# Interface mutations in a minibinder designed against a bacterial HDOD domain protein

Target, a bacterial HDOD domain-containing protein: MATAGDILARFNEIKTLPHVAIKLSQLISDENSSLNQFEELIRMDPGLVIRLLRTVNSPYYGLMNKVDSISRAVMFIGLKGLRNMVVTEALRDIFRLGPDEEIFSRNRLWLHSAAVAICSQMIAERIFGLKGEDAYLCGILHDIGLIVADQTVHAKLIEVFSAYAPARSLTEIENEIVGTNHTVIGAQLAKQWNLPETVQEGIRQHHRYREFIKPGSPAGLVQCADYIVSQMSYAMVPNYRALLAPEIADHIKLNLQEYKALTRDLPDEMARARELYEGAAHD

Starting minibinder, 90 residues: MSKKEKVIERLRKAAVEMAMNGEMTEENAEIQLKKAAHRIIEELGEEEGMSSDEKWFIRRELLRELDDGQELAKEIIEEALEEARRRAEQ

Modelled complex:
Amino acid sequence: MATAGDILARFNEIKTLPHVAIKLSQLISDENSSLNQFEELIRMDPGLVIRLLRTVNSPYYGLMNKVDSISRAVMFIGLKGLRNMVVTEALRDIFRLGPDEEIFSRNRLWLHSAAVAICSQMIAERIFGLKGEDAYLCGILHDIGLIVADQTVHAKLIEVFSAYAPARSLTEIENEIVGTNHTVIGAQLAKQWNLPETVQEGIRQHHRYREFIKPGSPAGLVQCADYIVSQMSYAMVPNYRALLAPEIADHIKLNLQEYKALTRDLPDEMARARELYEGAAHD
Amino acid sequence: MSKKEKVIERLRKAAVEMAMNGEMTEENAEIQLKKAAHRIIEELGEEEGMSSDEKWFIRRELLRELDDGQELAKEIIEEALEEARRRAEQ
Repeated sequence: MATAGDILARFNEIKTLPHVAIKLSQLISDENSSLNQFEELIRMDPGLVIRLLRTVNSPYYGLMNKVDSISRAVMFIGLKGLRNMVVTEALRDIFRLGPDEEIFSRNRLWLHSAAVAICSQMIAERIFGLKGEDAYLCGILHDIGLIVADQTVHAKLIEVFSAYAPARSLTEIENEIVGTNHTVIGAQLAKQWNLPETVQEGIRQHHRYREFIKPGSPAGLVQCADYIVSQMSYAMVPNYRALLAPEIADHIKLNLQEYKALTRDLPDEMARARELYEGAAHD
Repeated sequence: MSKKEKVIERLRKAAVEMAMNGEMTEENAEIQLKKAAHRIIEELGEEEGMSSDEKWFIRRELLRELDDGQELAKEIIEEALEEARRRAEQ
């Protein structure tokens, strides 16, 4: 039986999250930081500048006039928006590295993660009136622990998905076969990357069904989004059944019209965000 | 009146009602206003037959204008709280 720490010690992809994403998160947390520091950080990689400006000018952000500088981009999408773009680009590469298997598809997991990120952001903003950038980050990262397990304990991970059935919690099966689960692994990795505590908590607790969970919390937002996108054919595996805490289920029922409208809009939001989570189609 | 202007008009009325019934206070005004704006965009979208793109565009522009410190947000909040105070004094 392996611990999350043992599994992470074997994970040699830890430097694949770009240093820029980690530094951006540090600068966002620093009240004394300036926009100039963010611009200087990003200008050190001209290829990144070009890709970021292309993505900012994509339909997802819907800007009236195209922007031609990072400082102007930050004025419209914010520092957390910029961080999320950098993290999304880096994670896309991490998720898609390696062979794709019928029982566990990295490409399906990536699309699932993007859908949960976008849906979590929509829920935070539309239902709770909150800023959604941290919810997006929780969503895009919530299953990163499965990628770590795939690279370090692949045979056991395949065993987990072979044993999966809708009547059983995925994390319970992971605990039995691996000795830990993807929420613990993912939260510890997010901590190693110095990501905000709210993001770590959202990852750590997004499968919390047996104890109270607050609907507007990071974990509550991700759990709700995971349930919605899995019913809409964005499930990480074909027969996946997301479980809900009673409080989340009740919240959805009490706000059913808002959730129906959100769910109706999600495919269009995914289409607008395609360049963000898939990259430029012509390259 | 443009569709965005119709949304704003309904939002002003909703803000007064939320201030009158205690749902909106100075502390929570930004959150309450944004939640109401999303609801009104969906309601008006159904009534006016708005496309997905039309709702998206109005939502993006309006929610930016409702951020803390923006002139439209300040105007709507101040008017709603003042009107609620006036009605409570009568």

The site on the target comprised an uncharged stretch from Pro59 to Met64, a helix end and loop from Glu125 to Lys131, and a highly charged helix face from Ala261 to Arg272. The binder met it mainly through helices 2 and 3. All structures and effects described here were computed, and none was measured in a laboratory. Each step mutated the best design so far, called the incumbent, and was compared with it.

## 1. E30K

Binder Glu30, in helix 2, only grazed target Lys131. Reversing its charge left predicted binding about the same, and the starting design remained the incumbent. Lys30 made no consistent contact, suggesting that this position lay at the margin of the interface.

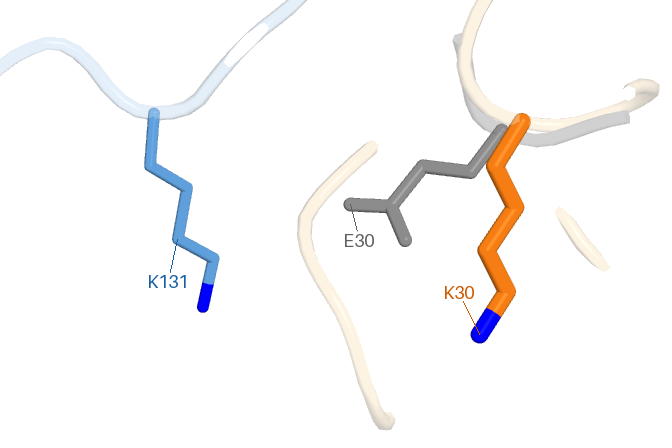
E30K near target Lys131, with the old side chain in gray, the new one in orange and target residues in blue. Each close-up shows one of several predicted models, with close polar atoms joined by dashes; the discussion ignores those that don't recur across predictions.

## 2. K34I

Binder Lys34, in helix 2, sat close to the like charge of target Lys131. Replacing it with isoleucine caused a large predicted loss, and the variant could not be placed reliably on the target. Removing an apparent repulsion would not explain this; a branched hydrophobic side chain may have suited the polar surroundings poorly.

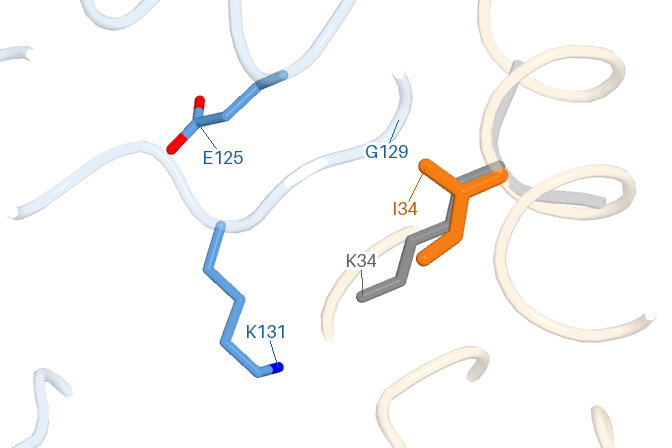
K34I laid onto the earlier design's pose, with target Glu125, Gly129 and Lys131.

## 3. I31Q/F57L

Binder Ile31, in helix 2, rested against target Gly129, and binder Phe57, in helix 3, against target Met64. The double mutant was a better predicted binder and became the incumbent. Gln31 lay against target Phe128 and Gly129 and hydrogen-bonded to the Phe128 backbone, while Leu57 had no persistent partner. Pairing an amide with exposed backbone plausibly helped, although the two mutations were not tested separately.

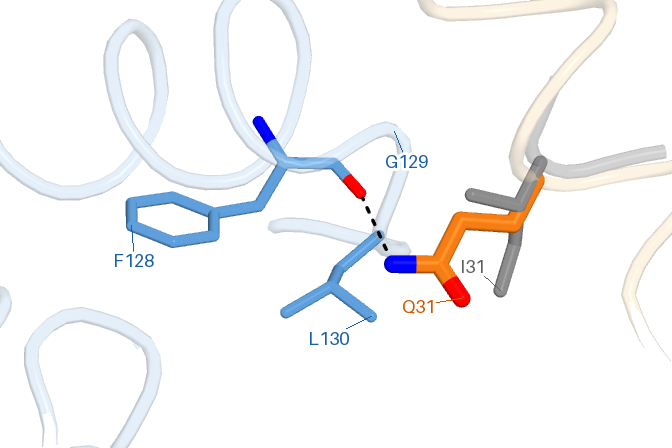
I31Q with target Phe128, Gly129 and Leu130.

## 4. Q31F

Phenylalanine replaced binder Gln31, which touched target Gly129 and bonded to the Phe128 backbone. A large predicted loss followed, with no dependable binding geometry, and Gln31 was kept. The ring could not form the amide's hydrogen bond and may also have been too bulky for this loop.

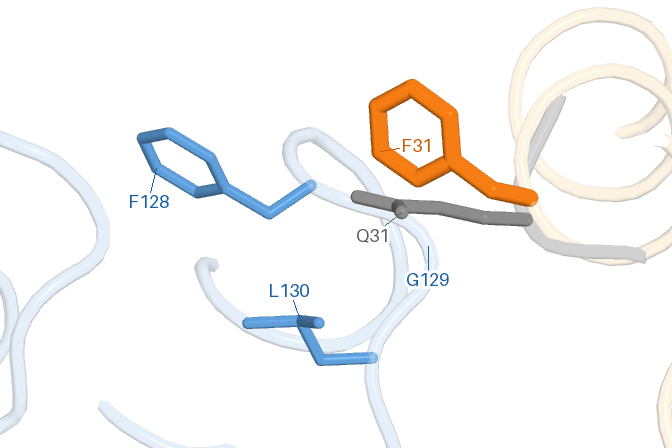
Q31F with target Phe128, Gly129 and Leu130.

## 5. R59K

Binder Arg59, in helix 3, formed a salt bridge with target Asp265 and lay against target Arg126 despite their shared charge. The lysine variant was a far poorer predicted binder, and its placement was uncertain. Positive charge alone was apparently insufficient. Arginine's flat guanidinium group can stack against another arginine, an arrangement that lysine probably could not reproduce.

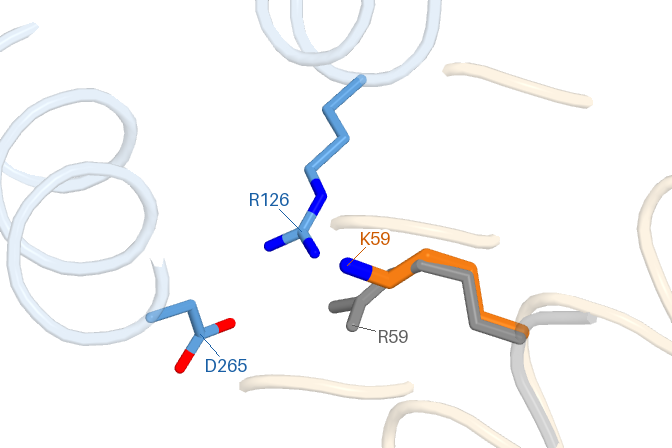
R59K laid onto the earlier design's pose, with target Arg126 and Asp265.

## 6. R60F

Binder Arg60, in helix 3, touched target Gly62 and hydrogen-bonded to its backbone. Phenylalanine here produced a large predicted loss, and no well-defined complex emerged. The exposed backbone of this target loop probably favored a flexible hydrogen-bond donor over a rigid nonpolar ring.

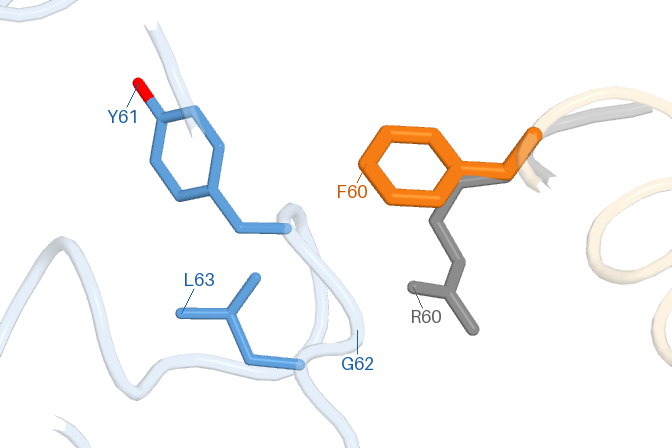
R60F laid onto the earlier design's pose, with target Tyr61, Gly62 and Leu63.

## 7. E30R/D67E

Binder Glu30 had no regular partner in the incumbent, whereas Asp67, in a binder loop, formed a salt bridge with target Lys131. Together the mutations gave a large predicted loss. Arg30 remained unengaged, and Glu67 only brushed Lys131. Contacts from binder Lys35 to target Ile127 and from binder Trp56 to target Tyr61 also disappeared. Since position 30 had tolerated lysine, the longer acid at 67 and its lost salt bridge were the likelier cause, though this was not isolated.

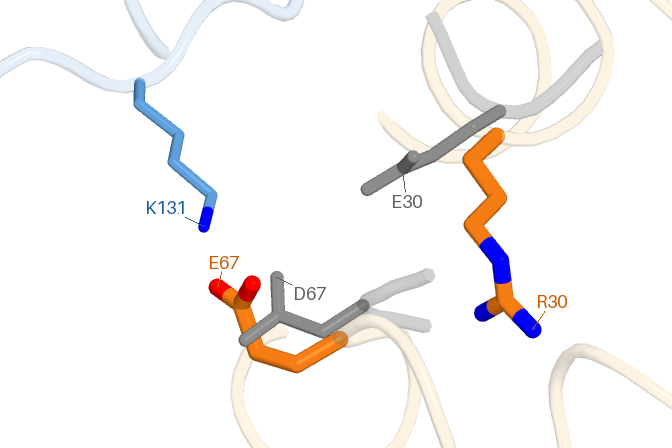
E30R/D67E with target Lys131.

## 8. H38T/S52H

Binder His38, in helix 2, leaned on target Arg126 and hydrogen-bonded to the Glu125 backbone. Binder Ser52, in helix 3, hydrogen-bonded to target Asp268. The variant was a poorer predicted binder and was not retained. Thr38 still touched Arg126, and His52 lay against target Asp265 and Asp268, but both hydrogen bonds were gone, and either absence could have mattered. Elsewhere, binder Lys34 gained contact with target Gly129, while binder Lys35 and Arg60 no longer rested on target Ile127 and Gly62, respectively.

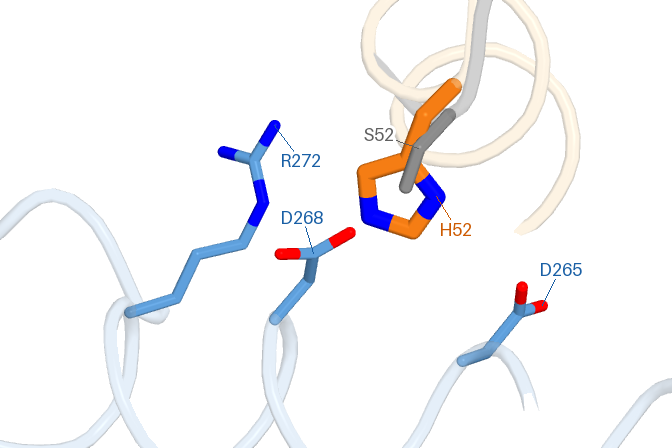
S52H with target Asp265, Asp268 and Arg272.

## 9. E30Q/K55R

Binder Glu30 made no lasting contact, and binder Lys55, in helix 3, just reached target Asp265. The result was a large predicted loss, without a reliable bound arrangement. The sparse original contacts did not explain it, and neither mutation could be singled out.

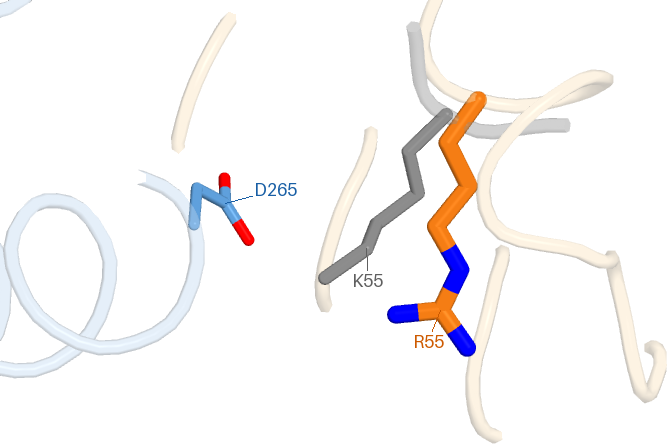
K55R with target Asp265.

## 10. H38E

This step changed only binder His38, the partner of target Arg126 and the Glu125 backbone. Glutamate made the design a far poorer predicted binder, with no clear position on the target. Although an acid might seem to complement Arg126, a carboxylate cannot donate a hydrogen bond to a backbone carbonyl, and it may have been repelled by the Glu125 side chain.

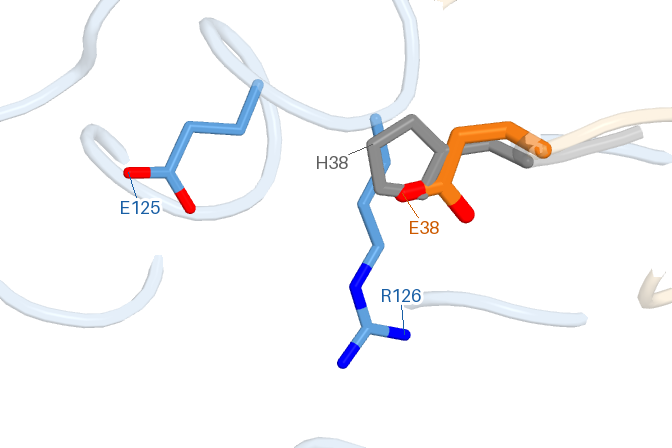
H38E with target Glu125 and Arg126.

## 11. H38D/D53N

Aspartate replaced binder His38 beside target Glu125 and Arg126, and asparagine replaced binder Asp53, which formed a salt bridge from helix 3 to target Arg272. The predicted loss was large, and the complex was poorly defined. An acid at 38 may have been enough, as in step 10, but neutralizing the partner of Arg272 could have contributed.

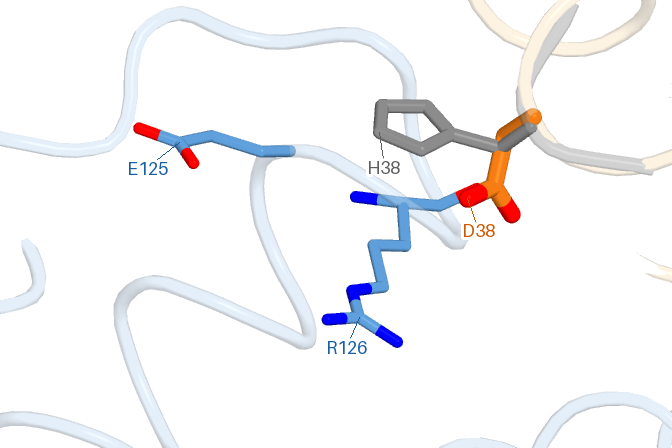
H38D laid onto the earlier design's pose, with target Glu125 and Arg126.

## 12. R60K

Binder Arg60, hydrogen-bonded to the backbone of target Gly62, was shortened to lysine. This brought a predicted gain, and the variant replaced the incumbent from step 3. Lys60 bonded instead to the backbone of target Tyr60, while binder Trp56 exchanged a contact with target Tyr61 for one with Pro59. Taken with step 6, this suggested that the position needed a flexible donor and that the smaller one fitted this stretch more comfortably.

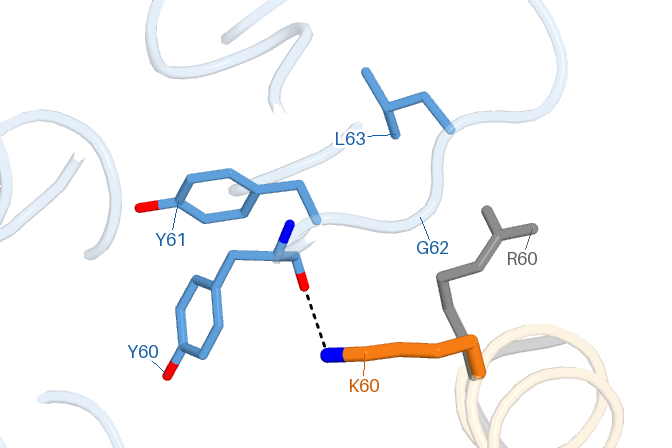
R60K with target Tyr60, Tyr61, Gly62 and Leu63.

## 13. W56H

Binder Trp56, in helix 3, contacted target Pro59, Tyr60, Gly62 and Arg272 and hydrogen-bonded to Glu269. With histidine there, the design was a better predicted binder and became the incumbent. His56 kept the Glu269 bond and the packing against Tyr60 and Arg272, and added hydrogen bonds to the Pro59 and Tyr60 backbone.

Nearby, binder Ser52 gained hydrogen bonds to target Asp265 and Arg272. The like-charge approaches of binder Lys34 to target Lys131 and binder Glu42 to target Asp265 disappeared, as did the salt bridge from binder Arg59 to Asp265. The smaller, more polar ring probably let helix 3 settle into a better hydrogen-bonding arrangement.

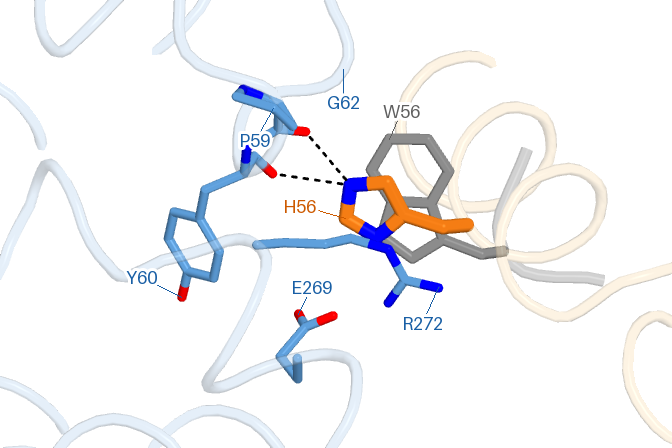
W56H with target Pro59, Tyr60, Gly62, Glu269 and Arg272.

## 14. H38Y/H56D

Binder His38 now simply rested on target Arg126, while binder His56 linked target Pro59 and Tyr60 with Glu269 and Arg272. Replacing both histidines led to a large predicted loss. Tyr38 lay against target Glu125 and Arg126. Asp56 formed a salt bridge with Arg272, but lacked the histidine's hydrogen bonds and placed a negative charge beside Glu269.

Salt bridges also appeared from binder Glu46 to target Arg264 and from binder Arg59 to target Asp265. However, Asp265 lost its bond to binder Ser52 and again lay near binder Glu42, and binder Leu57 and Lys60 came away from target Gly62. The added salt bridges apparently could not offset the disruption around position 56, although Tyr38 may have shared responsibility.

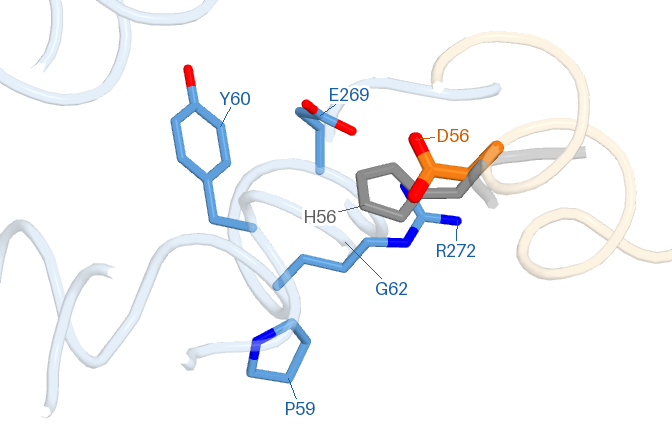
H56D with target Pro59, Tyr60, Gly62, Glu269 and Arg272.

## 15. E42F

Binder Glu42, in helix 2, sat against target Ala261. The phenylalanine variant was a far poorer predicted binder and could not be positioned with any certainty. That modest contact offered little explanation, though a bulky nonpolar ring may have been ill suited to the charged surface around target Arg126 and Arg264.

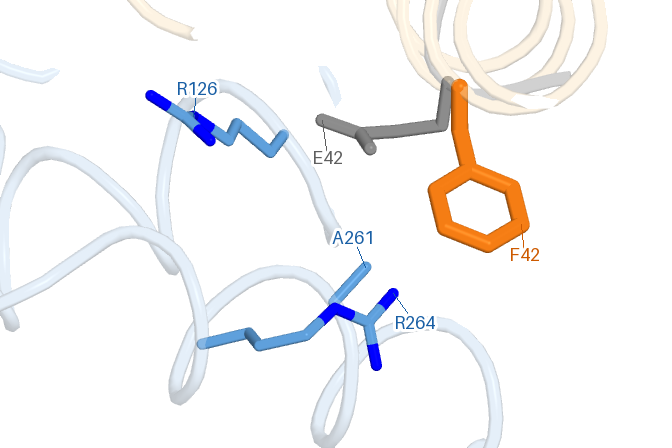
E42F laid onto the earlier design's pose, with target Arg126, Ala261 and Arg264.

## The resulting design

The best design was the incumbent from step 13, carrying I31Q/W56H/F57L/R60K. It was a far better predicted binder than the starting design, and its interface was modelled with confidence.

Final sequence: MSKKEKVIERLRKAAVEMAMNGEMTEENAEQQLKKAAHRIIEELGEEEGMSSDEKHLIRKELLRELDDGQELAKEIIEEALEEARRRAEQ

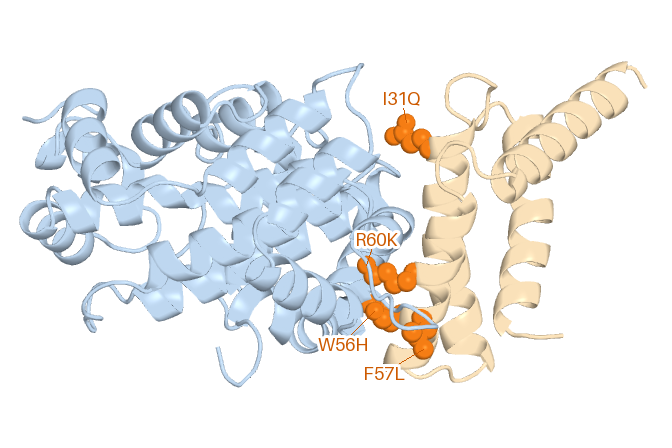
The whole final complex, with the target in pale blue, the binder in pale orange and side chains that differ from the start as orange spheres.

## What the predictions favored

The predictions favored polar side chains able to hydrogen-bond to the target's backbone. On binder helix 3, histidine was the preferred residue at 56, joining the backbone of target Pro59 and Tyr60 to Glu269. It was supported by a small hydroxyl at 52, bonded to target Asp265, Asp268 and Arg272, and by an acid at 53, paired with Arg272. Basic residues were not interchangeable: arginine was favored at 59, against target Arg126, and lysine at 60, which finally lay against target Tyr61 and Gly62.

On binder helix 2, the favored design placed glutamine at 31 for the target's Phe128 backbone and kept Lys34, His38 and Glu42. In the binder loop, the short acid Asp67 paired with target Lys131. Three binder residues that were never mutated also took part: Lys35 against target Ile127 to Gly129, Arg64 bonded to the backbone of target Tyr61 and Phe76, and Asp68 paired with Lys131.

The predictions disfavored phenylalanine at binder positions 31, 42 and 60, isoleucine at 34, lysine at 59 and an acid at 38. On the weaker evidence of paired mutations, they also argued against an acid at 56, a bulkier residue at 52 and a longer acid at 67. Overall, they favored suitable side-chain length and hydrogen-bond geometry over added hydrophobic bulk or simple charge matching.